Antibody variants against a DUF1858 domain-containing protein

A helical phenylalanine, with methionines nearby and lysines and an arginine around it, was the most distinctive residue of this site on a DUF1858 domain-containing protein from the Terrabacteria group. The binder was an antibody Fv, numbered here sequentially along each chain. All structures, gains, losses and neutral results were computed rather than measured.

Target sequence: MKKTIDLKMTVNEIVKAYPEVAEIMKELGFENITDPKMIATVGRFMTIEKGAAMKKIDLDKIKETFKERGFEIK

Starting design: VH: QVQLVQSGAEVKKPGASVKVSCKASGYTSLDYAMHWVRQAPGQGLEWMGRIVTFVGKTKYAPRLQDRVTMTRDTSTSTVYMELSSLRSEDTAVYYCARLDFYELTLDYWGQGTTVTVSS VL: DVVMTQSPLSLPVTLGQPASISCKSSQSLLLMKEDVSLNWFQQRPGQSPRRLIYEASTRASGVPDRFSGSGSGTDFTLKISRVEAEDVGVYYCMQYSVDLSTFGQGTRLEIK

That phenylalanine, target Phe45, initially lay against heavy-chain Val52, Phe54 and Phe101 and light-chain Val98. Light-chain Glu34 and Glu55 formed salt bridges with target Arg44 and Lys37, respectively. Each trial was built on and compared with the best design so far, called the reference.

1. Heavy-chain F101P and Y102W, both in CDR-H3, scored far below the reference. Phe101 had rested on target Thr41, Val42 and Phe45, with a backbone hydrogen bond to Thr41, while Tyr102 had met target Lys37 and Met38. The variant could not be placed reliably. Proline removes an aromatic ring and constrains the backbone, but its effect could not be separated from that of the bulkier tryptophan.

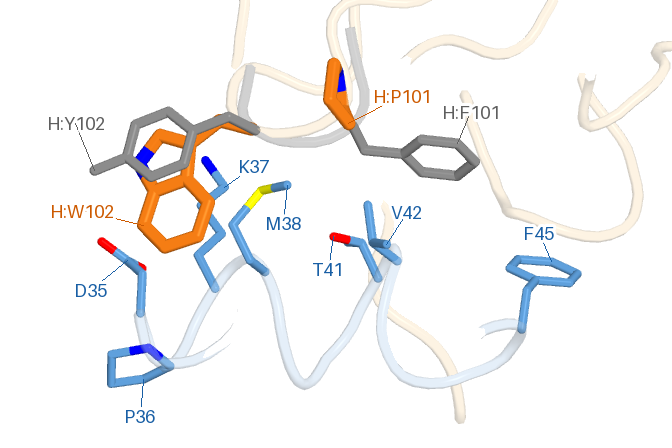
Heavy-chain F101P and Y102W are overlaid on the reference pose near target Lys37, Met38, Thr41 and Phe45, with old side chains gray, new ones orange and target residues blue. Each close-up shows one of several predicted models, with close polar atoms joined by dashes; the text goes by what most predictions agree on, which may be fewer bonds.

2. Heavy-chain K57L in CDR-H2, together with heavy-chain Y102F, was predicted to be damaging. Lys57 had only grazed target Phe45, and phenylalanine preserved the ring that had lain against target Lys37 and Met38. The pair removed a charge and a hydroxyl, but without a dependable model of the complex the cause remained unclear.

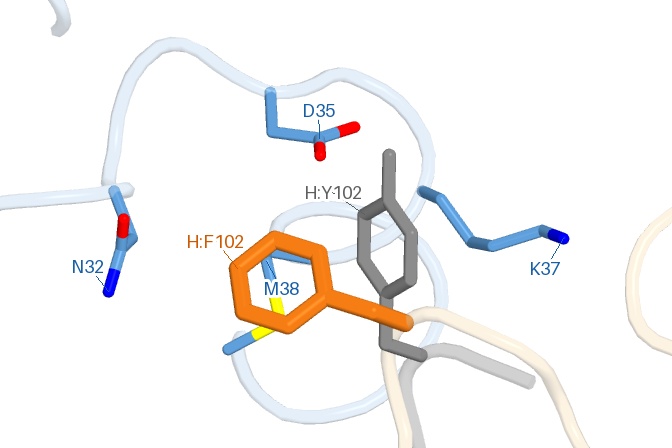
Heavy-chain Y102F is shown with target Asn32, Asp35, Lys37 and Met38.

3. Heavy-chain Y102D with light-chain D35P, in CDR-L1, was predicted to be tolerated, scoring about level with the reference. Asp102 kept the backbone hydrogen bond to target Lys37, but gave up the tyrosine's packing and put a negative charge near target Asp35. The proline settled against target Ala40 and Thr41, which the light-chain aspartate had merely brushed, and several other contacts shifted. A gain and a loss may have cancelled. Neither change was kept.

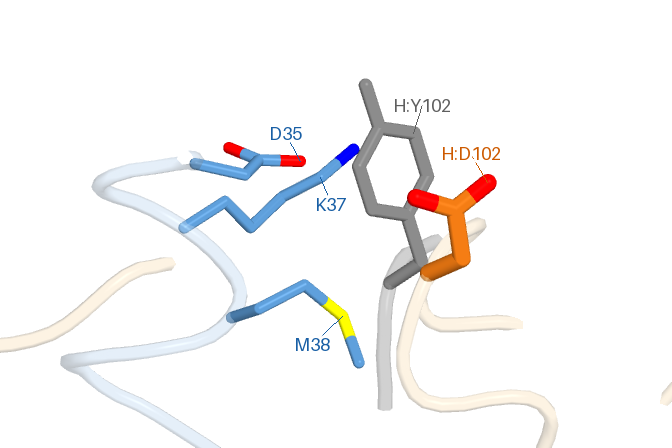
Heavy-chain Y102D is shown with target Asp35, Lys37 and Met38.

4. Heavy-chain F54A in CDR-H2 and light-chain V98P in CDR-L3 were predicted to be severely damaging together. Phe54 had covered target Val42, Phe45, Met46 and Met54, and Val98 had leaned on target Arg44 and Phe45. No convincing arrangement emerged. Alanine is probably too small for that hydrophobic patch, although the proline may also have disturbed its own loop.

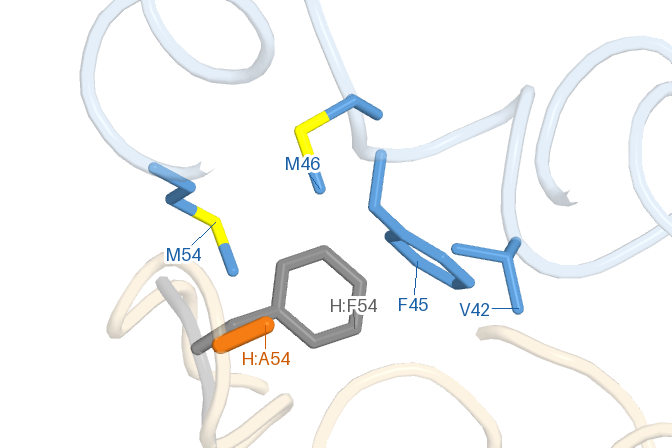
Heavy-chain F54A is shown with target Val42, Phe45, Met46 and Met54.

5. On its own, heavy-chain Y102G scored far below the reference. The tyrosine had contacted target Lys37 and Met38, whereas the glycine variant had no well-defined position on the target. Removing the side chain altogether probably cost packing and may have made CDR-H3 too flexible.

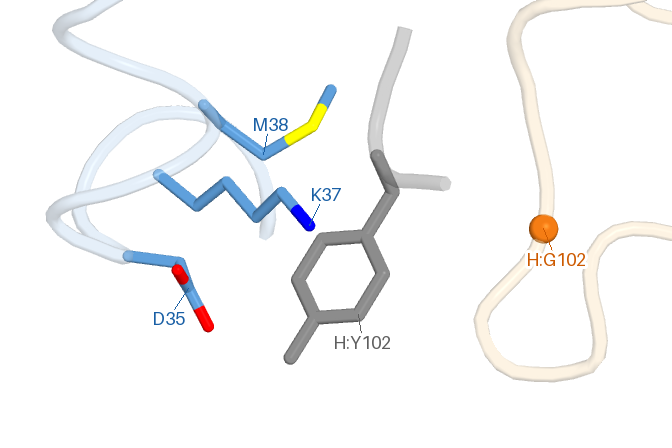
Heavy-chain Y102G is overlaid on the reference pose beside target Asp35, Lys37 and Met38.

6. Combining heavy-chain L30T, in CDR-H1, with heavy-chain Y102D was predicted to be strongly damaging. Leu30 had touched target Met54, and the new contacts were uncertain. Threonine offers a methionine less nonpolar surface, and Asp102 might again have faced target Asp35, this time without the light-chain proline of trial 3. Either could have contributed.

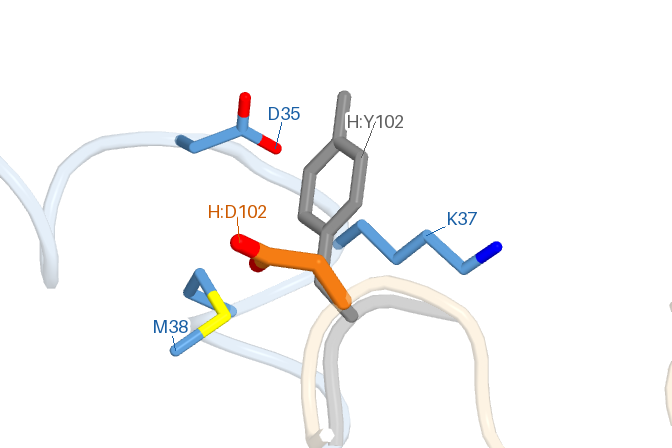
Heavy-chain Y102D is overlaid on the reference pose beside target Asp35, Lys37 and Met38.

7. Light-chain Y96I, in CDR-L3, scored above the reference and was carried forward. Neither residue made lasting contact with the target, so the effect was presumably indirect, perhaps through the seating of neighbouring loops. Heavy-chain Tyr102 traded its backbone hydrogen bond to target Lys37 for packing and a hydrogen bond with target Asp35, and light-chain Val98 reached target Thr41.

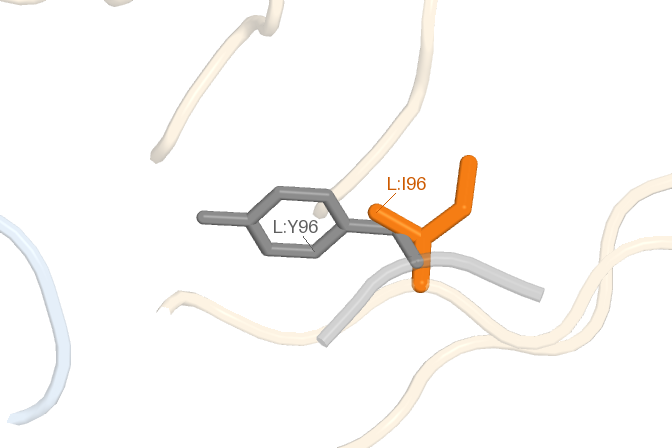
Light-chain Y96I is shown, with no target residue near enough to draw.

8. Heavy-chain A33E, in CDR-H1, was predicted to be highly damaging. Ala33 had no persistent target contact and the variant gave no trustworthy complex, so contacts did not explain the result. A larger, charged side chain may have fitted poorly among the binder's own loops.

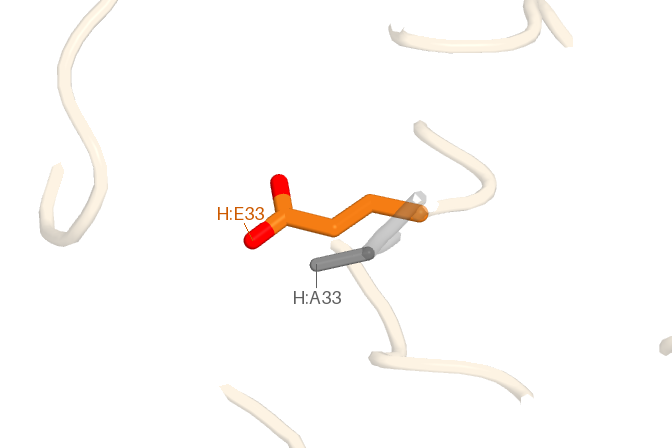
Heavy-chain A33E is shown, with no target residue near enough to draw.

9. Heavy-chain F54L scored below the reference. Leucine still reached target Met54 but lost the ring's contacts with Val42, Phe45 and Met46. The hydrogen bond between heavy-chain Tyr102 and target Asp35 also disappeared. Hydrophobicity alone seemed insufficient here, and the patch apparently suited a broad aromatic face.

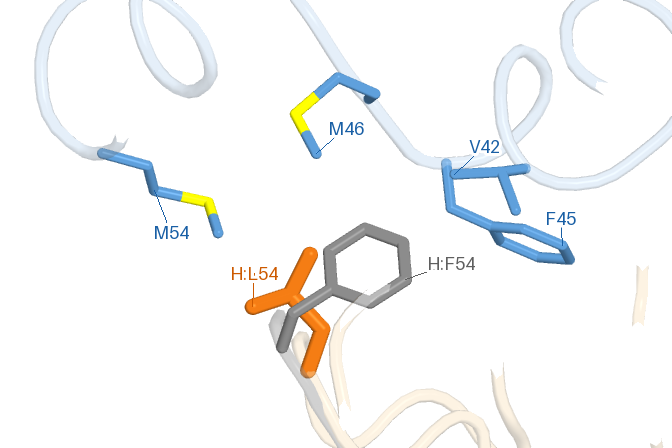
Heavy-chain F54L is shown with target Val42, Phe45, Met46 and Met54.

10. Heavy-chain E103Y, in CDR-H3, with light-chain D35P was predicted to be advantageous, and both entered the reference. Tyr103 skimmed target Lys37, where the glutamate had made no regular contact. Pro35 again lay on target Ala40 and Thr41, whose methyl groups plausibly suited its ring better than a carboxylate, while light-chain Val98 left target Arg44. This trial could not divide the credit.

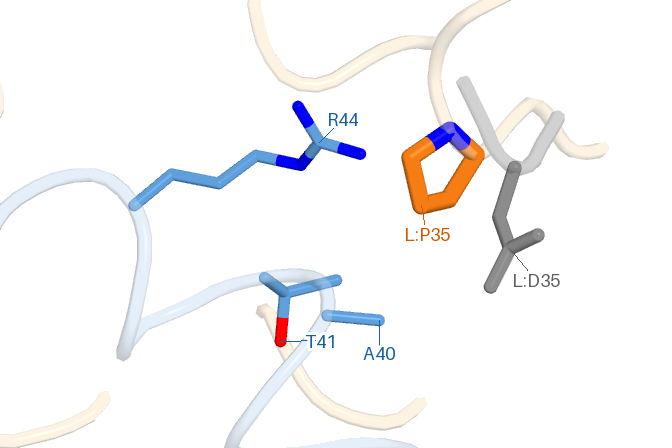
Light-chain D35P is shown with target Ala40, Thr41 and Arg44.

11. With heavy-chain Y103L, the design scored below the reference. Both side chains made only glancing contact with target Lys37. Elsewhere, heavy-chain Asp31 and Val55 lost target Met38 and Lys50, respectively, although heavy-chain Tyr102 regained its backbone bond to target Lys37 and light-chain Val98 returned to target Arg44. Tyr103 may therefore have helped mainly by positioning the loops.

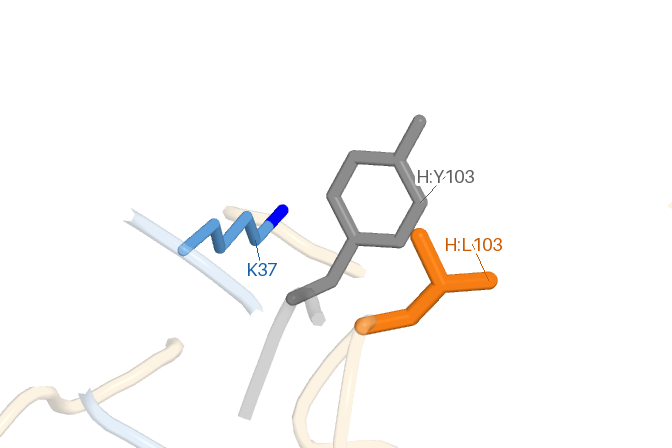
Heavy-chain Y103L is shown with target Lys37.

12. Heavy-chain K57Y plus light-chain V98Q scored far below the reference. Tyr57 lay against target Phe45, as the lysine by then did. Gln98 also kept Phe45 but exchanged target Thr41 for Arg44, and light-chain Pro35 lost its packing with target Ala40 and Thr41. The longer, polar glutamine may have displaced the light chain, though the tyrosine could have shared responsibility.

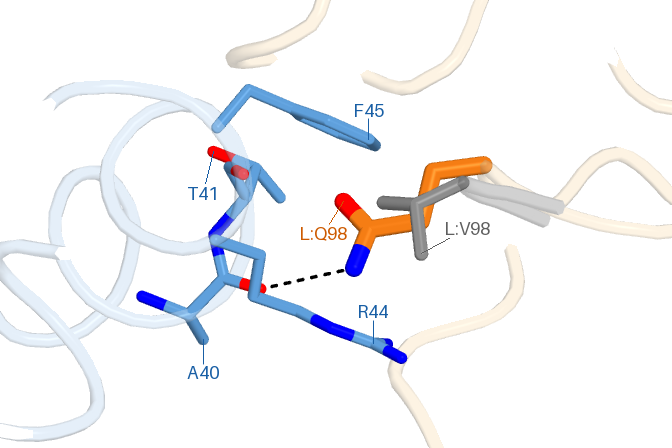
Light-chain V98Q is shown with target Ala40, Thr41, Arg44 and Phe45.

13. Heavy-chain L30P and F54R were predicted to be severely damaging. Both original residues had contacted target Met54, with Phe54 spanning the wider hydrophobic patch, and the variant's placement was unresolved. Arginine would bring a charge onto that patch near target Lys50, and proline could have distorted CDR-H1.

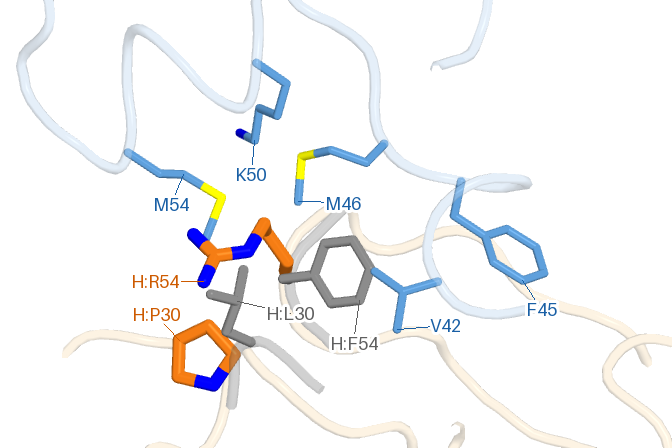
Heavy-chain L30P and F54R are overlaid on the reference pose near target Val42, Phe45, Met46, Lys50 and Met54.

14. Heavy-chain R50D, in CDR-H2, with heavy-chain F101R scored far below the reference. Arg50 and Phe101 had both pressed against target Phe45, and Phe101 against Thr41 and Val42 as well. The new contacts could not be assigned. Reversing one charge and adding another probably disrupted the enclosure around Phe45.

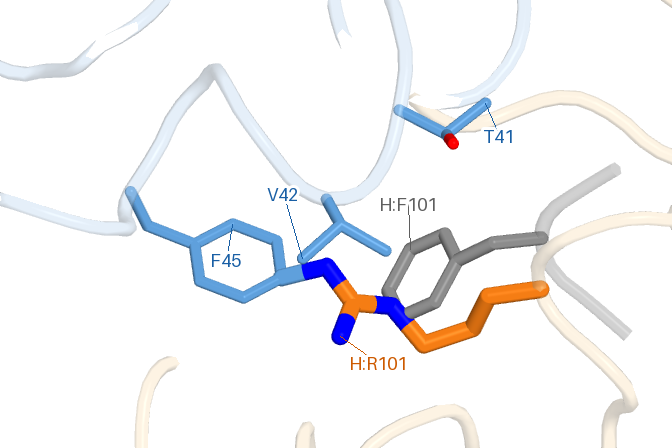
Heavy-chain F101R is shown with target Thr41, Val42 and Phe45.

15. Heavy-chain D31Y, in CDR-H1, with heavy-chain Y102H scored above the reference, and both were kept. Asp31 had met only target Met38, whereas Tyr31 spread across Ile33, Met38, Val42, Met46 and Met54. His102 retained target Lys37 but gave up Asp35 and Met38. The wider hydrophobic coverage offered a likely explanation, although neither change was tested alone.

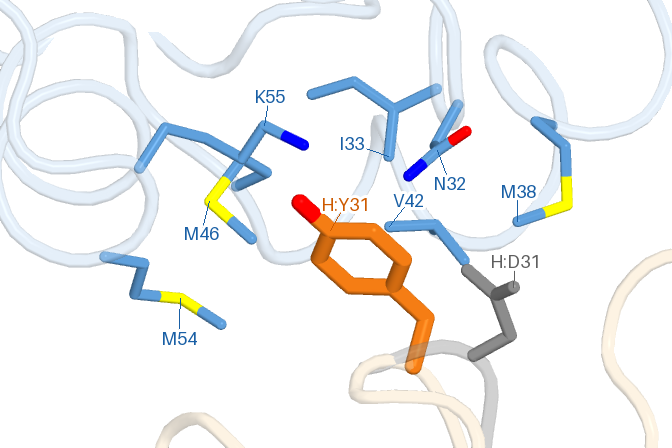
Heavy-chain D31Y is shown with target Ile33, Met38, Val42, Met46 and Met54.

16. Light-chain P35D with light-chain E55W, in CDR-L2, was predicted to be damaging. The restored aspartate only brushed target Ala40, where proline had fitted against Ala40 and Thr41. Tryptophan replaced the salt bridge to target Lys37 with a marginal contact. Both losses plausibly mattered.

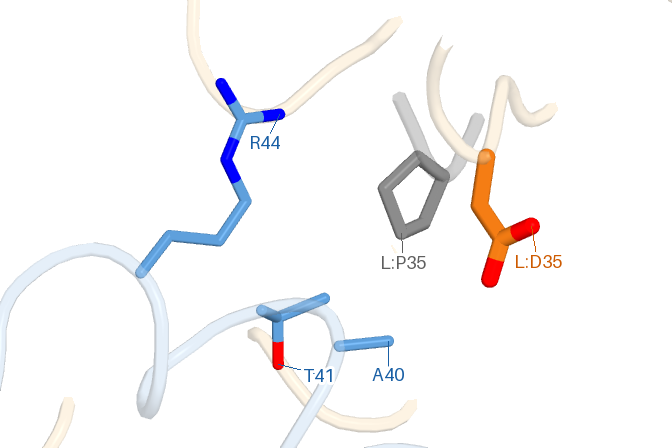
Light-chain P35D is shown with target Ala40, Thr41 and Arg44.

The best design was that of trial 15, carrying heavy-chain D31Y, Y102H and E103Y and light-chain D35P and Y96I. It scored far above the start, and its interface was modelled with confidence.

Final design: VH: QVQLVQSGAEVKKPGASVKVSCKASGYTSLYYAMHWVRQAPGQGLEWMGRIVTFVGKTKYAPRLQDRVTMTRDTSTSTVYMELSSLRSEDTAVYYCARLDFHYLTLDYWGQGTTVTVSS VL: DVVMTQSPLSLPVTLGQPASISCKSSQSLLLMKEPVSLNWFQQRPGQSPRRLIYEASTRASGVPDRFSGSGSGTDFTLKISRVEAEDVGVYYCMQISVDLSTFGQGTRLEIK

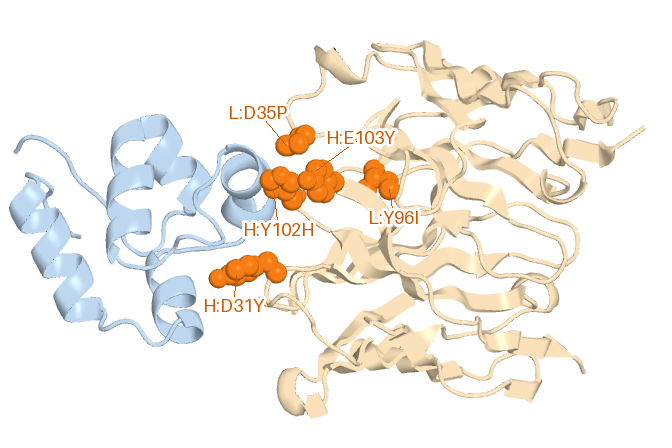
The final complex is shown with the target pale blue, the binder pale orange and side chains that differ from the start as orange spheres.

Overall, the predictions favored aromatic coverage of the target's hydrophobic surface around Val42, Phe45, Met46 and Met54. Heavy-chain Tyr31, Phe54 and Phe101 supplied it, flanked by Leu30 and Val52, and the clearest evidence for a ring was at position 54. On the light chain, the better designs had compact nonpolar residues, Pro35 at target Ala40 and Thr41 and Val98 at Thr41 and Phe45, with acidic Glu55 opposite target Lys37, though these preferences came from paired changes. Behind the main contacts, the predictions favored isoleucine at light-chain 96, tyrosine at heavy-chain 103 and alanine over glutamate at heavy-chain 33. Heavy-chain 102 accommodated tyrosine or histidine against target Lys37. The models argued against glycine there, against shrinking heavy-chain Phe54, and against combinations that replaced the central aromatic rings with arginine or proline.